The target is the bacterial enamine deaminase RidA.

Target sequence: MANERQVARFGPFKDFIANAVRDGDTIYVSGQVGTDSEGNLAGEGDLAAQTRQAYANVAEVLGHFGATMDNVVDETWYVTDIGATMGNVGELFGIRAEAYGKNPEVAQTMIQVSGLVMPELLIEIKCVARISEAA

Starting minibinder: QTVAEVLRDLSNLMQSLLDDGPGDIVSGMMAIFRIMQEYRAKVESNGFDKDERKELRKGFMAFLIRFIEAYRAKRDADDDDDDDRRRRRRRR

Computed backbone of the complex, before any changes:
Amino acid sequence: MANERQVARFGPFKDFIANAVRDGDTIYVSGQVGTDSEGNLAGEGDLAAQTRQAYANVAEVLGHFGATMDNVVDETWYVTDIGATMGNVGELFGIRAEAYGKNPEVAQTMIQVSGLVMPELLIEIKCVARISEAA
Amino acid sequence: QTVAEVLRDLSNLMQSLLDDGPGDIVSGMMAIFRIMQEYRAKVESNGFDKDERKELRKGFMAFLIRFIEAYRAKRDADDDDDDDRRRRRRRR
């Protein structure tokens, strides 16, 4: 069992915020938003596109530890407009299920916030994952 | 203001923070926060249409990334100068 904290740092903000931290069997993924690795927004005003991109980013960060979306046990959605989100929840949860490759077996929280780091961001997804196997 | 004028204002702010900044990690975080606040203020005050917001965001992100890289280079130079006096575990 590794006793050291493993820290994943990449991308332009790596000096300020880790992309994820693994402590023992638990991976704490920093919140992911709807921008790609070059900072391009996945769809202006398009919550579905930003949700899809945010999940792609979660999967990429988990990959740095050899983990996948199957390892996620807890997720939180921070959205800027809960009414718009719930009004399209069927499509959004379809995107969520595609990201997990199944009907997810995760704890989930969805809350509205007054804003994210950039005004164009509509969603941020925070995940906690578990790797239980001796690797 | 036009997108070009906002981008120029943001670039000027970034250059000022780079020139005046002491180069440590905390001052870099504060600079980024200030830059993000200004970006938000410009977006909220200018009534840009969808194409203009896209243009502004792309330009802003490119400038911000270059700012972060320049600030890191300044931090690395300062760390090299300080090695003689201080050898703490990369903190503080």

All structures and binding effects here are predictions rather than measurements, and they may be mistaken.

## Variant 1: M36D/R53K

In the starting design, our first reference, binder M36 rests against target V117 and M118, while binder R53 forms a salt bridge with target E44. What does M36D/R53K do?

Result: Predicted affinity decreases sharply, and the reference stays. The binder can no longer be placed reliably. Lysine keeps the positive charge, so the likelier culprit is aspartate, which is costly to strip of water beside nonpolar residues.

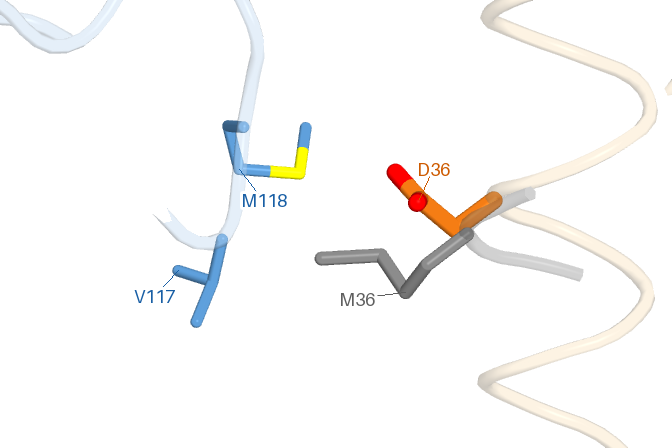
M36D beside target V117 and M118, with the old side chain gray, the new one orange and target residues blue. In every panel, a dashed line is a polar contact in that particular model; the text goes by what most predictions agree on, which may be fewer bonds.

## Variant 2: Y39R/M61S

Binder Y39 lies against target M118, P119 and E120 and hydrogen-bonds to E120. Binder M61 also touches M118. How does Y39R/M61S fare?

Result: The pair is computed to be strongly unfavorable and is dropped. No dependable binding arrangement emerges. Arginine could in principle pair with E120, but losing both a ring and a methionine probably leaves M118 poorly covered.

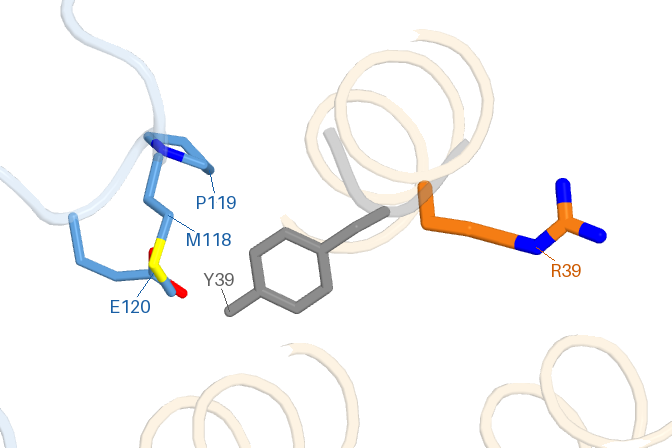
Y39R near target M118, P119 and E120, with the variant overlaid on the reference pose.

## Variant 3: Y39N/R75N

Y39N/R75N replaces the same tyrosine along with binder R75, which forms a salt bridge to target D15. What should we expect from two neutral amides?

Result: The variant underperforms in silico and is set aside, its position on the target uncertain. Asparagine is probably too short to stand in for tyrosine, and it cannot supply the charge of R75. Either loss could matter.

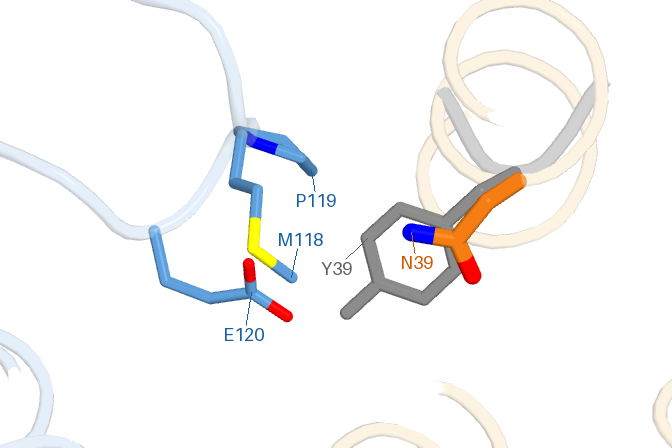
Y39N with target M118, P119 and E120.

## Variant 4: M36L/I65F

Binder M36 contacts target V117 and M118, and binder I65 contacts target P12. What happens when M36L/I65F changes their shapes but keeps both nonpolar?

Result: Predicted affinity increases, making this the new reference. F65 reaches target P12, F13, E38 and G39. L36 only grazes V117 and M118, and binder R72 loses a hydrogen bond to the P12 backbone. The gain plausibly comes from the ring spanning two target loops, though the swaps are not tested separately.

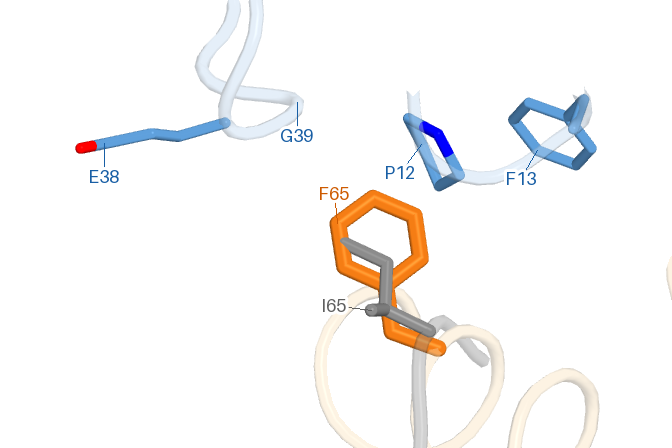
I65F among target P12, F13, E38 and G39.

## Variant 5: F60E/I68L/R72Y

Along the binder's third helix, F60 touches target M118, I68 touches target F13, and R72 forms a salt bridge with target D15. Where does F60E/I68L/R72Y take us?

Result: These swaps are predicted to diminish binding greatly, and none is kept. The complex is too uncertain to read contacts from. Putting a charge against M118 is a plausible cause, perhaps compounded by removing the partner of D15.

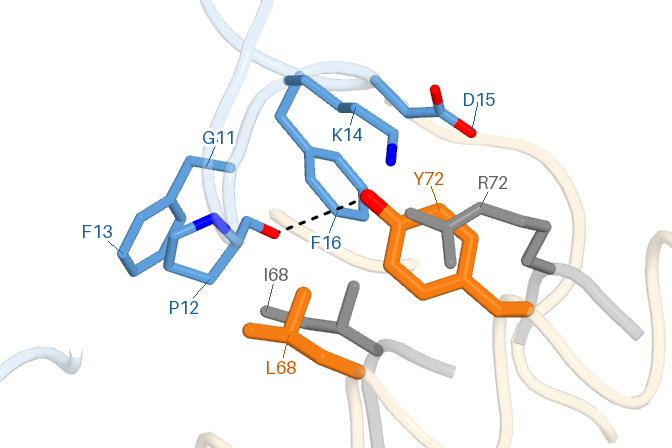
R72Y and I68L along the target stretch from G11 to F16.

## Variant 6: I25V/Y39W

Binder I25 brushes target D15 and F16, while binder Y39 covers target M118, P119 and E120. How does I25V/Y39W, shrinking one and enlarging the other, compare?

Result: It underperforms badly in silico, with no trustworthy placement, and the reference stands. Valine trims only a marginal contact, so suspicion falls on tryptophan, which is aromatic but bulkier than tyrosine and lacks its hydroxyl.

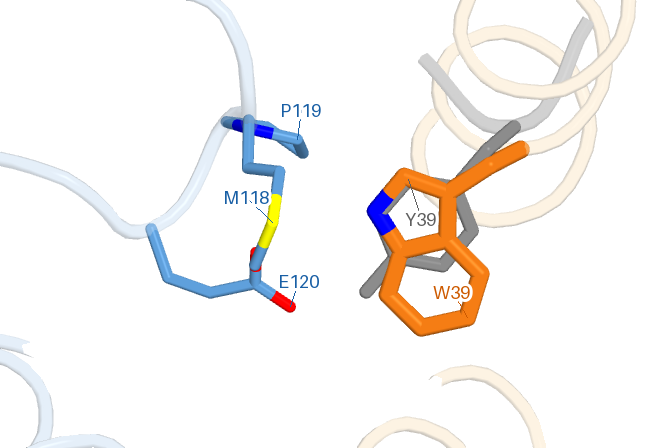
Y39W next to target M118, P119 and E120.

## Variant 7: I25W/Y39M

I25W/Y39M puts the large ring where isoleucine skims target D15 and F16, and a flexible chain where tyrosine hydrogen-bonds to target E120. Does this help or hurt?

Result: Predicted affinity decreases steeply, and both swaps are discarded. The model finds no convincing way to seat the binder. Every replacement of Y39 has accompanied a loss, suggesting that its ring and hydroxyl suit this site, although each came with a second swap.

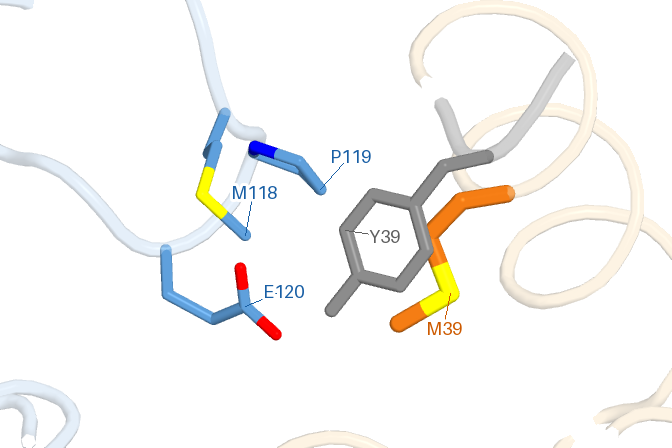
Y39M beside target M118, P119 and E120.

## Variant 8: R57E/F60Q

Binder R57 leans on target L41 and E120 and forms salt bridges with target E44 and E120. Binder F60 meets target M118. What follows from R57E/F60Q?

Result: The change is computed to be unfavorable and is not carried forward. E57 hydrogen-bonds to the L41 backbone and touches L41, M118 and E120, while Q60 scarcely reaches M118. Binder L36 gains contact with M118, and binder I68 with target F16. These additions probably cannot offset placing an acid among acids and removing a ring from M118.

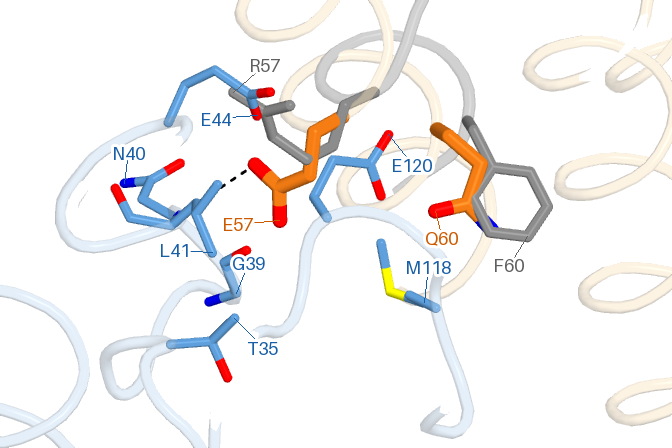
R57E and F60Q near target L41, E44, M118 and E120.

## Variant 9: I68A

Binder I68 sits against target F13. What happens when I68A cuts this side chain down to a methyl group?

Result: The swap is predicted to boost binding and enters the reference. A68 still touches F13, binder I32 now reaches F13 too, and binder R53 settles against target E44. The smaller residue may let the helices fit more closely around the target's ring.

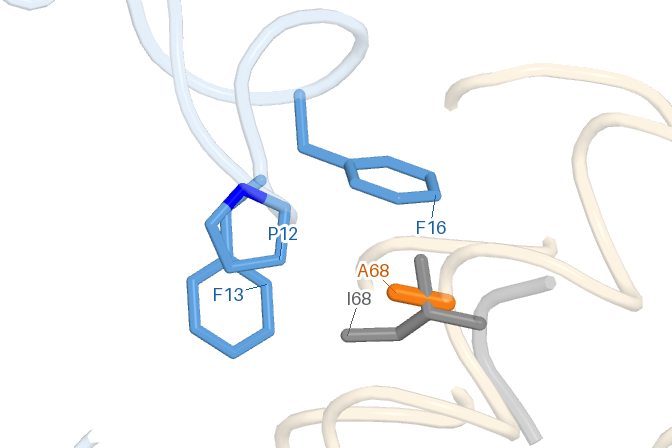
I68A with target P12, F13 and F16.

## Variant 10: V43S/R57A/F65Y

Binder V43 touches target P119, binder R57 engages target L41, E44 and E120, and binder F65 spans target P12, F13, E38 and G39. What is the net effect of V43S/R57A/F65Y?

Result: Predicted affinity decreases greatly, so the reference is unchanged. Y65 keeps the ring's contacts and adds a hydrogen bond to the G39 backbone. However, S43 hardly meets P119, A57 touches only E120, and binder I32 loses F13. The lost nonpolar contact and salt bridges likely outweigh the new bond.

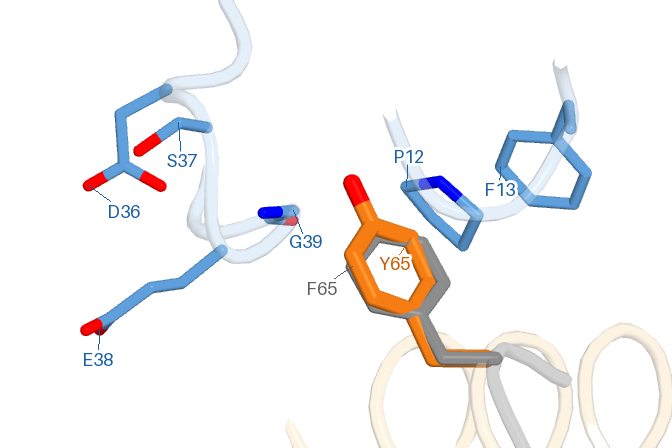
F65Y among target P12, F13, E38 and G39.

## Variant 11: M29V/R53N

Binder M29 contacts target F16, and binder R53 lies against target E44 in a salt bridge. How do the shorter side chains of M29V/R53N perform?

Result: The variant underperforms in silico and is left behind. V29 still contacts F16, but N53 only grazes E44, which binder K50 now touches. The missing positive charge at 53 is a reasonable explanation, though a poorer fit of valine cannot be excluded.

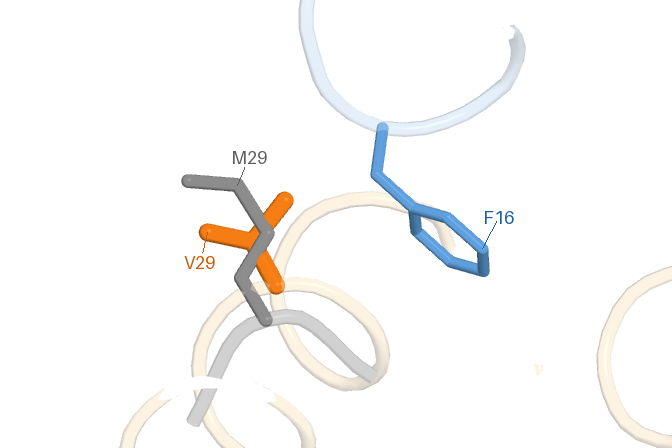
M29V beside target F16.

## Variant 12: R57Y/L64F

Binder R57 touches target L41 and pairs with target E44 and E120, while binder L64 touches target F13. What if R57Y/L64F makes both aromatic?

Result: The pair is computed to be favorable and becomes the reference. Y57 hydrogen-bonds to the backbone of target G39 and lies against L41, M118 and E120, while F64 stays on F13. Binder R53 switches its salt bridge from E44 to E120, and binder I25 and A68 gain contact with target F16 and P12, respectively. Tyrosine may suit this partly nonpolar site while R53 takes over pairing with E120.

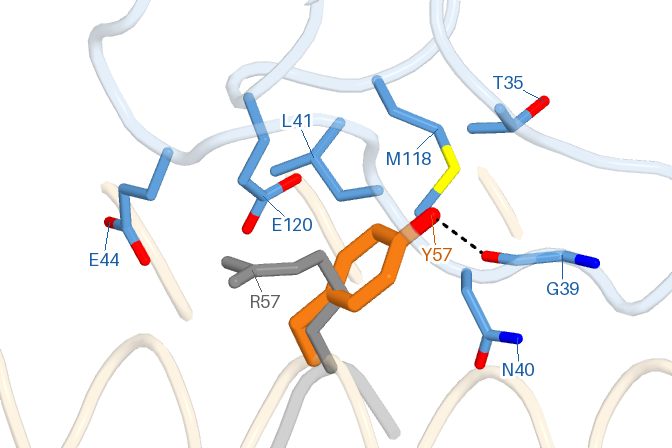
R57Y among target G39, L41, E44, M118 and E120.

## Variant 13: I25V/E69P/R72S

In this reference, binder I25 touches target D15 and F16, binder E69 has no lasting target contact, and binder R72 sits near the like charge of target K14. What comes of I25V/E69P/R72S?

Result: It outperforms the reference in silico and replaces it. S72 hydrogen-bonds to D15, P69 rests on target P12, and V25 only skims D15 and F16. Binder A68 trades contact with P12 for F16. Relief of charge repulsion and the new contacts may all contribute, even though proline often strains a helix.

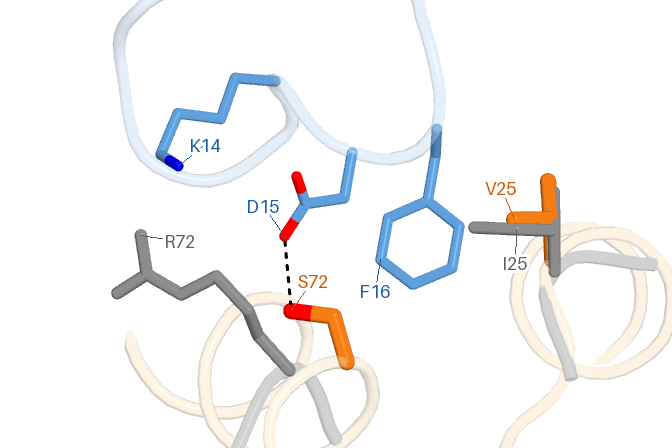
R72S and I25V near target K14, D15 and F16.

## Variant 14: Y57R

Binder Y57 hydrogen-bonds to the target G39 backbone and contacts target L41, M118 and E120. What does restoring arginine with Y57R do?

Result: The swap is predicted to diminish binding, so tyrosine stays. R57 touches L41 and E120 and regains the salt bridge to target E44, but misses G39 and M118. Binder L36 also loses M118, and binder R53 its bridge to E120. This lone swap shows that tyrosine is preferred here, probably for its backbone bond and its coverage of M118.

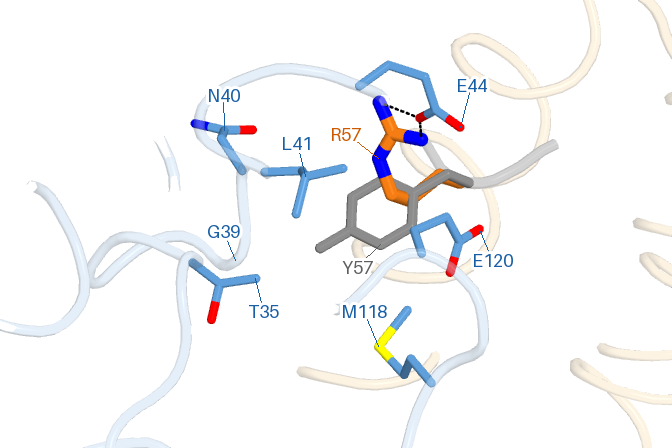
Y57R with target G39, L41, E44, M118 and E120.

## Variant 15: Y57R/R75M

Binder R75 now makes no consistent contact with the target. How does Y57R/R75M fare, changing it together with the tyrosine that meets target G39, L41, M118 and E120?

Result: Predicted affinity decreases, and neither swap is kept. M75 reaches target F16, but R57 brings the same contacts and losses as before. The added nonpolar contact apparently does not make up for the tyrosine.

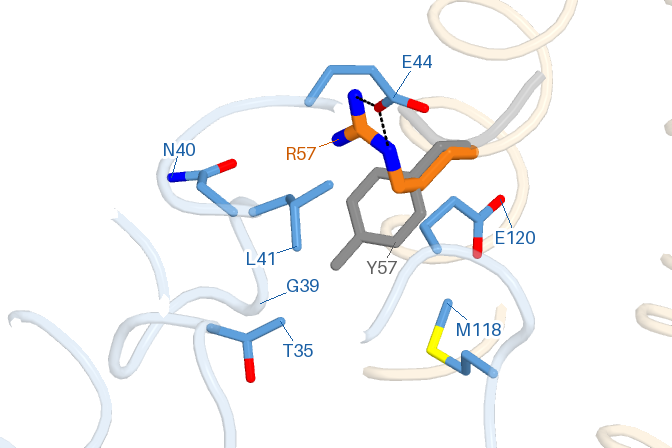
Y57R in this variant, near target G39, L41, E44, M118 and E120.

## Variant 16: V25M/Y71F

Binder V25 lightly brushes target D15 and F16, and binder Y71 rests against F16. Which way does V25M/Y71F move the prediction?

Result: The pair is computed to be unfavorable, and the reference holds. M25 makes fuller contact with D15 and F16, but F71 scarcely meets F16 and binder A68 loses it. Methionine may crowd its neighbors away from that ring, or the tyrosine hydroxyl may matter in a way the contacts do not reveal.

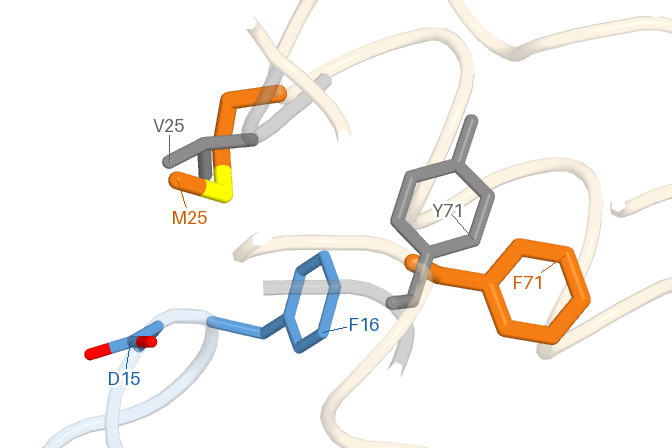
V25M and Y71F beside target D15 and F16.

## What the target asks of a binder

The best design is variant 13, which far outperforms the start in silico and has a confidently predicted interface. It carries I25V/M36L/R57Y/L64F/I65F/I68A/E69P/R72S.

Final sequence: QTVAEVLRDLSNLMQSLLDDGPGDVVSGMMAIFRILQEYRAKVESNGFDKDERKELYKGFMAFFFRFAPAYSAKRDADDDDDDDRRRRRRRR

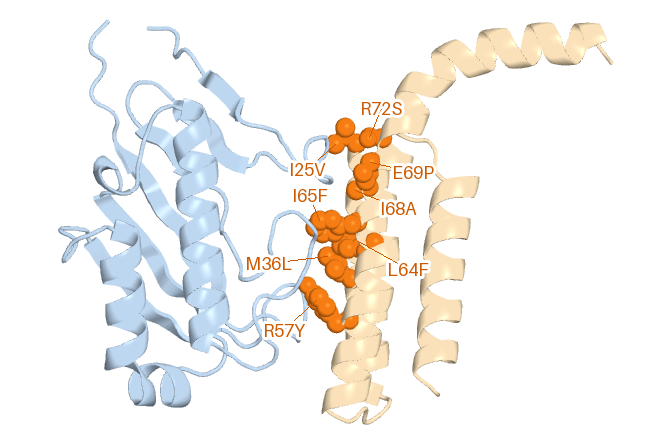
The final complex, with the target pale blue, the binder pale orange and side chains that differ from the start as orange spheres.

The predictions favor a largely nonpolar face on the binder's second and third helices, laid across the target's loops. Target M118 is surrounded by binder L36, Y39, Y57, F60 and M61, and target P119 by binder Y39, R40 and V43. Tyrosine suits positions 39 and 57, where it combines ring contact with hydrogen bonds to target E120 and the G39 backbone, respectively. Binder R53 pairs with E120, and binder R40 hydrogen-bonds to the backbone of target L116.

Around target P12, F13 and F16, the predictions favor a mixture of sizes on the binder: aromatic rings at 64, 65 and 71, nonpolar chains at 29 and 32, and a small alanine at 68. Valine at 25, proline at 69 and a serine at 72 that hydrogen-bonds to target D15 are supported as a group.

The predictions argue against replacing either binder Y39 or Y57, putting acidic or small polar residues against target M118 and P119, and removing the charge at binder position 53. Apart from the preference for Y57, these cautions rest on swaps made in combination.